How do you grip a surface whose greasy patches are small and hemmed in by charge? That is the problem posed by this site on a DUF7736 domain-containing protein from Bacillota, where proline, isoleucine and leucine lie among arginines, glutamates and a lysine. The binder is a helical miniprotein of 92 residues.

Target sequence: MTPREAIAKTESLWYEGKSPQEIVEFQLYEDRQCMPLELYQEAVVKVLGRPVFTHEYKEPEKLIAEYEAVMAADGSQSKQGHEMA

Starting binder: MNPLLEEIIDVFMSPAGMAGWPELRDLYEKAAEELVNSPDRDLFILFLRHAIRQVRRLLARARRAGAGGSPEGRELEEIIRRREAALRRVLQ

Predicted starting complex, target first:
Amino acid sequence: MTPREAIAKTESLWYEGKSPQEIVEFQLYEDRQCMPLELYQEAVVKVLGRPVFTHEYKEPEKLIAEYEAVMAADGSQSKQGHEMA
Amino acid sequence: MNPLLEEIIDVFMSPAGMAGWPELRDLYEKAAEELVNSPDRDLFILFLRHAIRQVRRLLARARRAGAGGSPEGRELEEIIRRREAALRRVLQ
């Protein structure tokens, strides 16, 4: 995403009304912040269920691996539940 | 895009946020001087307005937590002042 696109995305307020999981699912995989930093970091803490320190955001690959493990283990994003309900 | 502007944007808009911001401390003033007559001037102005808004959000969060007068809060205030000065310089 270009700088102009990322700024415009932030100003669109796309993150308003989203759950913490929905925020992390989008923003964690983006190279450029497309939302207020404090709201993103709050969402990461809520999804991972632990404090996340500043240095950890320098290693997005580790945060991505942890997020994917949490989602797989909890089944909170399991599409199987929606298919068979 | 001007390489200095690109570096500033990449560091500021990183998910690491403040972790890279000490590297930017003096670059905003330098960028204002380089970009005043550049094709990238308008992008820099747009970015500065955006960046100031985002740092003000962080300062407001720190103040709500009672940390406005802390080293963190004072650093955020200084960052805002320097970015506002750069914005005024490039607008002239």

Every structure and binding effect here comes from computation, not measurement.

At the outset, the binder's first helix lies against target P3, A6 and R32, the following loop reaches target Y57 and K58, and its third helix runs from target R4 and I7 across to E38. Each step mutates the working design, the best so far, and only mutations that improve on it are kept.

The first step, R57→H in helix 3, leaves the ranking about where it was. Arginine rests on target P36 and forms a salt bridge with E38, whereas histidine only grazes E38. New contacts may compensate: binder M13 and F47 reach target I7, and binder H50 hydrogen-bonds to target E11. R57 stays.

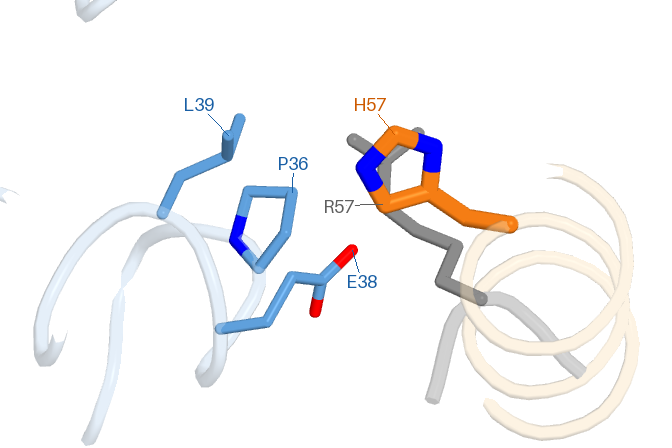
R57→H beside target P36, E38 and L39, with the old side chain in gray, the new one in orange and the target's residues in blue. The close-ups each come from a single predicted structure, whose polar contacts are dashed; the text counts only contacts that most of the models share.

Together, A16→M, L46→Q and R57→F rank lower. In the loop, methionine keeps target K58 but loses Y57. In helix 3, glutamine holds on to target I7 and adds a hydrogen bond to R4, while phenylalanine covers target P36, E38 and L39 without the salt bridge. Since histidine gave up that bridge harmlessly, its loss alone is an unconvincing explanation.

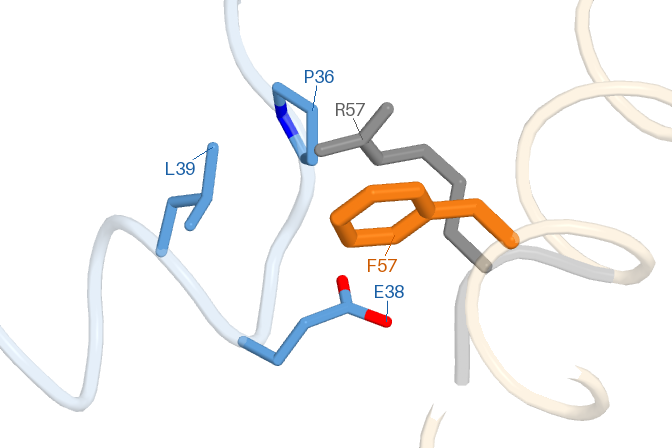
R57→F near target P36, E38 and L39.

The combination of M13→N, H50→L and Q54→Y is predicted to be severely damaging, leaving no reliable bound arrangement. Binder M13 normally nestles against target A6 and R32, with a backbone hydrogen bond to Q33. In helix 3, H50 covers target I7 and T10, and Q54 skims T10 and P36. Lost methionine packing or a crowded tyrosine could be responsible, but the effects cannot be separated.

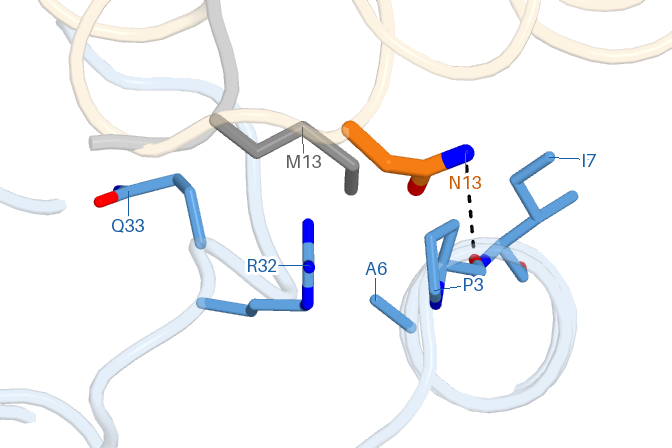
M13→N among target P3, A6, I7, R32 and Q33.

Pairing D10→W with M13→Y in helix 1 ranks far lower, and the binder can no longer be placed with confidence. Both original residues engage target R32, aspartate through a salt bridge and methionine through packing. The mutations remove the charge pair and probably add more bulk than this spot can hold.

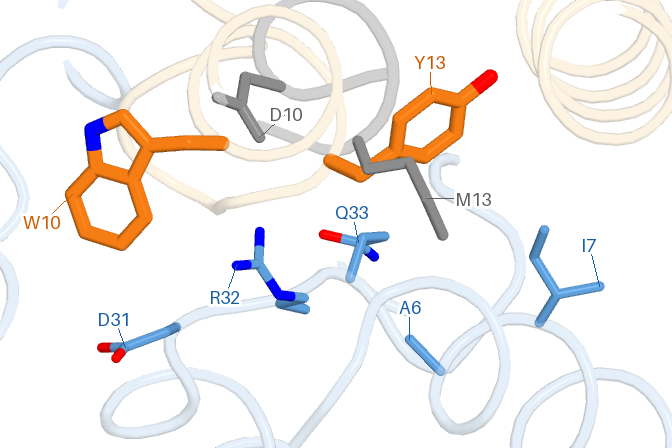
D10→W and M13→Y with target A6, I7, D31, R32 and Q33.

With I9→E, also in helix 1, the modelled interaction gets weaker. Glutamate still touches target P3, but a carboxylate is probably a poorer partner than isoleucine for a nonpolar proline ring. Binder M13 also shifts from target A6 to P3, and fresh contacts with target Q33 and L37 do not make up the difference.

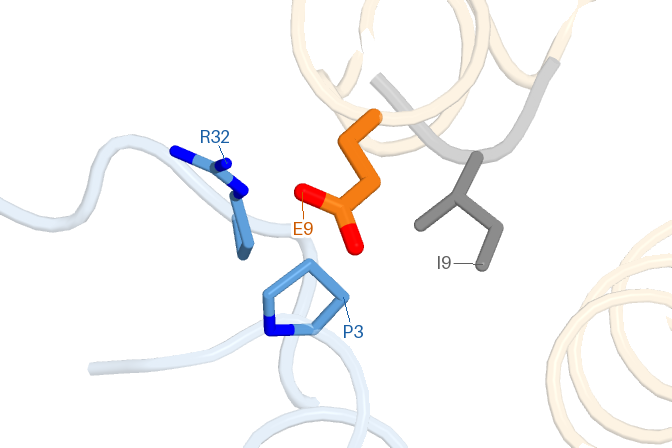
I9→E next to target P3 and R32.

L46→F in helix 3 is predicted to be tolerated, with no real gain. The ring keeps leucine's contact with target I7 and extends to R4. Elsewhere, binder F47 meets target I7 and binder H50 bonds to target E11, while binder R61 leaves target E38. There seems to be room for a larger side chain, but the working design keeps leucine.

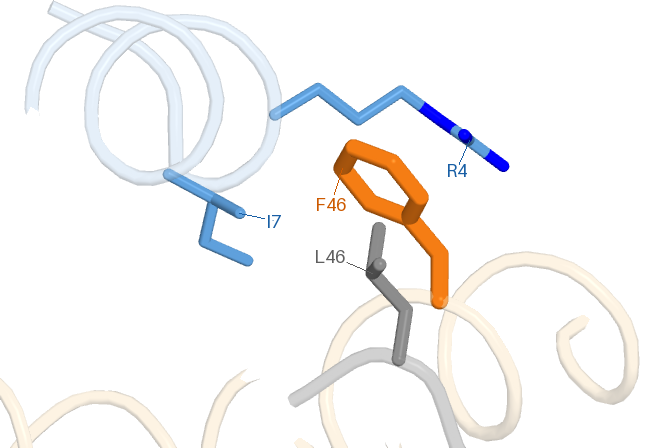
L46→F alongside target R4 and I7.

The calculation strongly disfavors S14→T, in the loop after helix 1, and finds no convincing complex. Serine only brushes target D31 and Q33, so its contacts hardly explain this. Threonine's extra methyl group may crowd the loop or disturb its backbone shape.

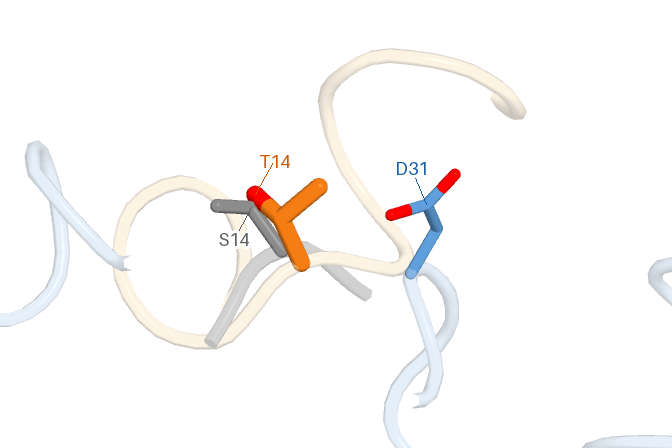
S14→T near target D31.

Next, S14→N and Q54→F together rank far lower, with no dependable binding geometry. Both original side chains make only glancing contact, serine near target D31 and glutamine near target T10 and the stretch from M35 to L37. Light contact need not mean spare room, and the previous step suggests that losing serine could be enough.

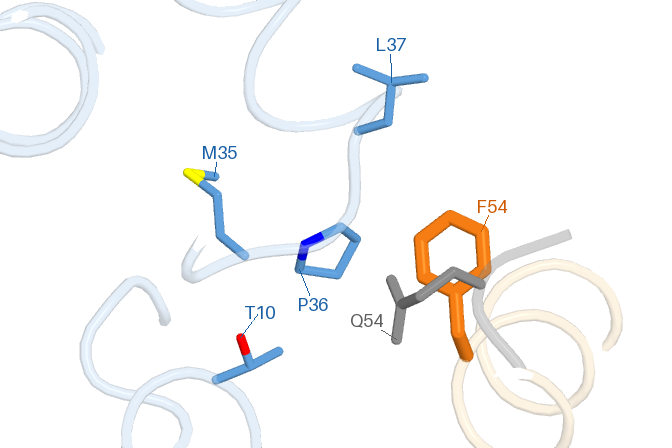
Q54→F with target T10, M35, P36 and L37.

When I9→R, D42→Q and R61→Y arrive together, the modelled interaction gets much weaker and the binder's placement becomes uncertain. Target P3 loses its isoleucine partner, while helix 3 gives up an acid at the fringe of target R4 and a base against target E38. Any of these chemical matches might matter.

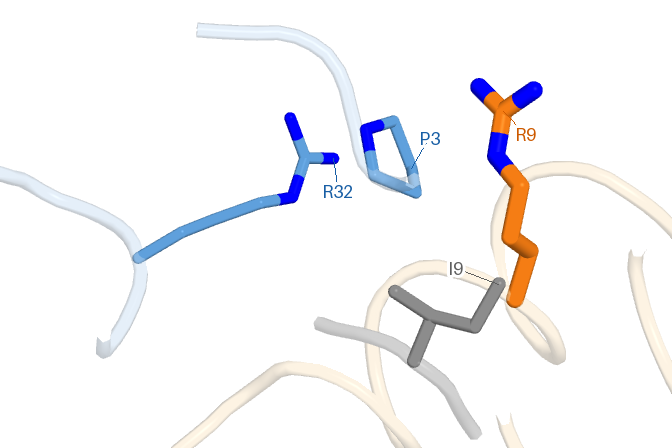
I9→R near target P3 and R32, with the variant laid onto the earlier design's pose.

On its own, D10→P is predicted to be highly damaging, and no trustworthy complex emerges. Proline cannot replace aspartate's salt bridge to target R32. It also lacks the backbone NH that a helix uses for hydrogen bonding, so distortion of helix 1 may contribute.

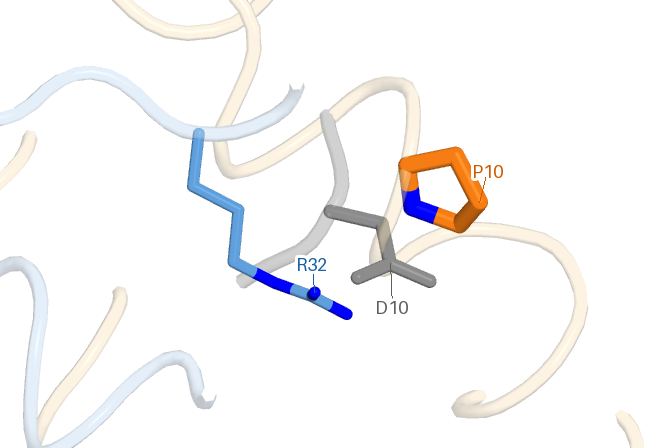
D10→P opposite target R32.

The charge reversal E7→K in helix 1 ranks higher and enters the working design. Neither residue makes a lasting contact with the target, so direct interactions offer no explanation. The target sequence is acidic overall, which makes a longer-range electrostatic benefit one possibility.

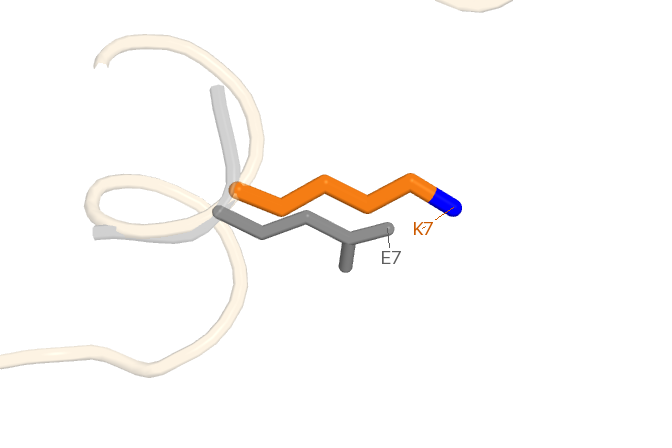
E7→K, with no target residue close enough to be drawn.

On this new background, P15→L with L43→Y is heavily disfavored, yielding no credible bound structure. The loop proline sits lightly among target D31, Q33, L37, Y40 and Y57, and the helix 3 leucine leans on target R4. Proline's rigidity may hold the loop in shape, though tyrosine could also be at fault.

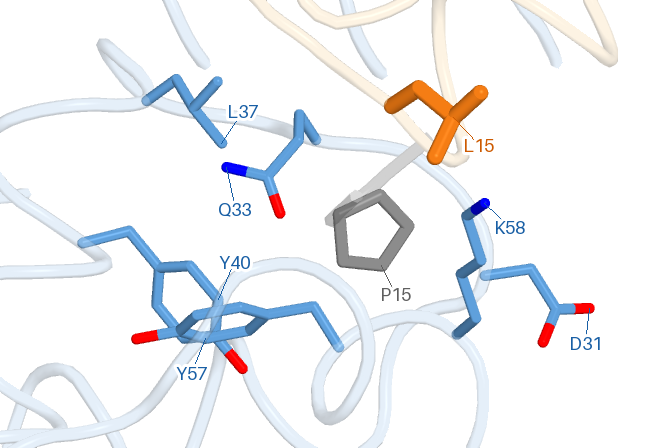
P15→L among target D31, Q33, L37, Y40, Y57 and K58, with the variant laid onto the earlier design's pose.

G20→Y with L43→F is predicted to be advantageous, and both mutations are carried forward. In helix 2, where glycine had no stable contact, tyrosine lies against target K58 and hydrogen-bonds to it. Phenylalanine spreads across target P3, R4 and I7, where leucine covered only R4. Binder M13 also gains target P3 and I7, and binder P15 gains target Q33. Aromatic rings suit both nonpolar patches and the long stems of lysine and arginine, so either mutation could supply the benefit.

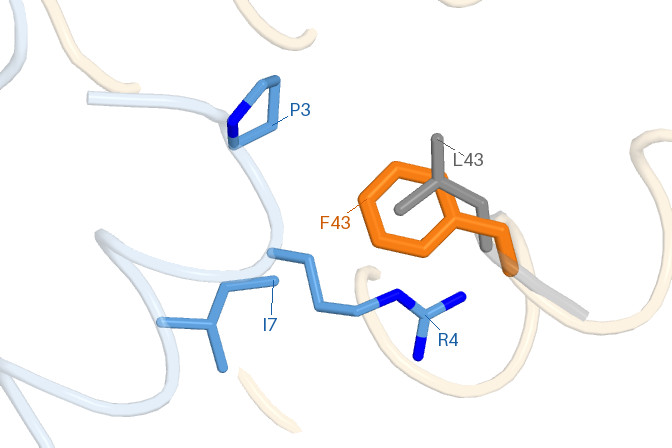
L43→F against target P3, R4 and I7.

Adding A19→L and I79→L makes the modelled interaction weaker. In helix 2, leucine extends alanine's contact with target T54 to H55 and K58, while position 79 in helix 4 remains off the interface. Although binder R57 gains packing against target E38, binder M13 and L46 both lose target I7, and the backbone of binder P15 loses a hydrogen bond to target Q41.

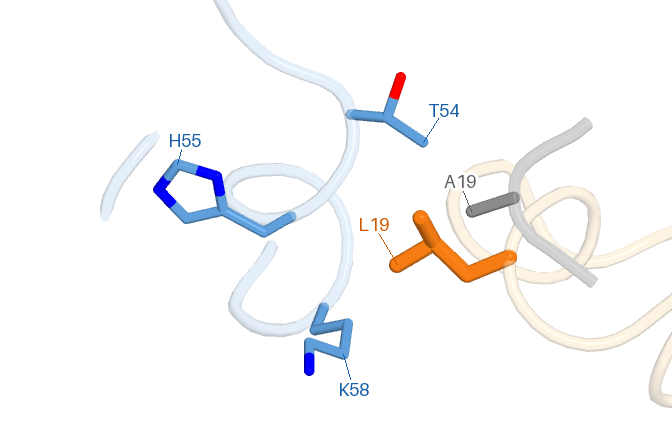
A19→L beside target T54, H55 and K58.

A19→L alone ranks about level with the working design and is not kept. Leucine retains target T54 and picks up K58, but binder Y20 stops packing against that lysine, so one contact seems to replace another. The previous drop therefore probably involves I79→L, by itself or in combination.

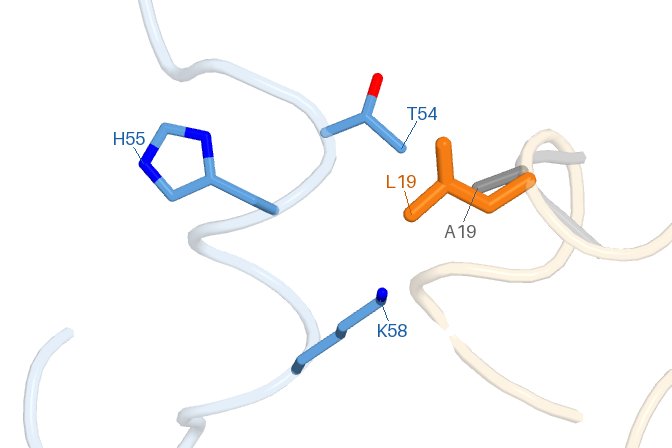
A19→L with target T54, H55 and K58.

The calculation favors the set Q54→M, R61→S and R83→E, and all three join the working design. In helix 3, methionine settles onto target T10 and P36, which glutamine only skimmed. Serine gives up arginine's salt bridges to target E38 and E42 but still touches E38, and position 83 in helix 4 has no persistent contact either way. Binder P15 trades target Q33, Q41 and Y57 for D31, while binder A19 and W21 reach target K58 and L37, respectively. A flexible nonpolar chain at 54 is a plausible source of the gain, but no variant isolates it.

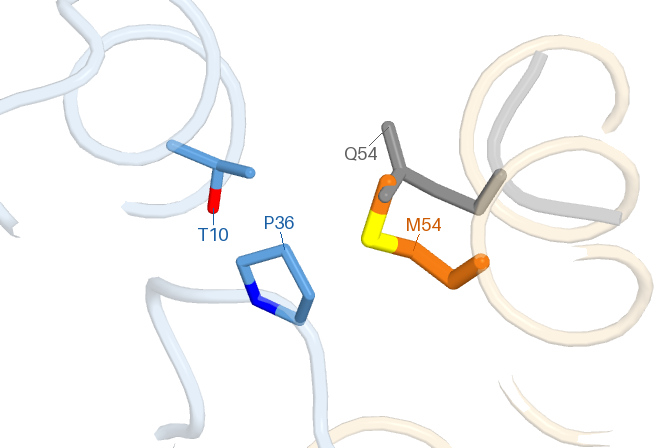
Q54→M next to target T10 and P36.

The best design overall carries E7→K, G20→Y, L43→F, Q54→M, R61→S and R83→E. It ranks far higher than the start, and its interface is predicted with confidence.

Final binder: MNPLLEKIIDVFMSPAGMAYWPELRDLYEKAAEELVNSPDRDFFILFLRHAIRMVRRLLASARRAGAGGSPEGRELEEIIRREEAALRRVLQ

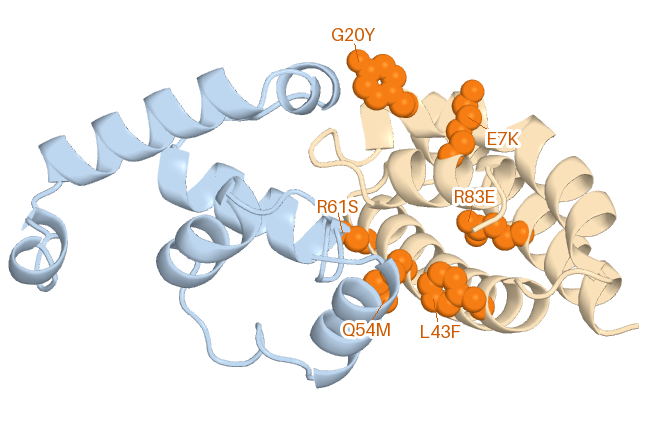
The final complex, with the target in pale blue, the binder in pale orange and side chains that differ from the start as orange spheres.

So what does this target want? The predictions favor nonpolar cover over its P3, A6 and I7, supplied by binder I9, M13 and F43, continuing through binder H50 and M54 to target T10 and P36. Around that core, they favor an acid at binder position 10 facing target R32, and a design with tyrosine at 20 against target K58 and the hydrophobic M18 and W21 on target L37. Lysine at binder position 7 is favored over glutamate without any steady contact. Salt bridges to target E38 look more negotiable, as the arginine at either binder position 57 or 61 can be given up in some settings.

The calculations argue against charge at binder position 9, proline at 10 and even a modest enlargement of S14. Replacing binder M13 or P15, or putting an aromatic ring at 54, also looks risky, although those warnings come only from combined mutations.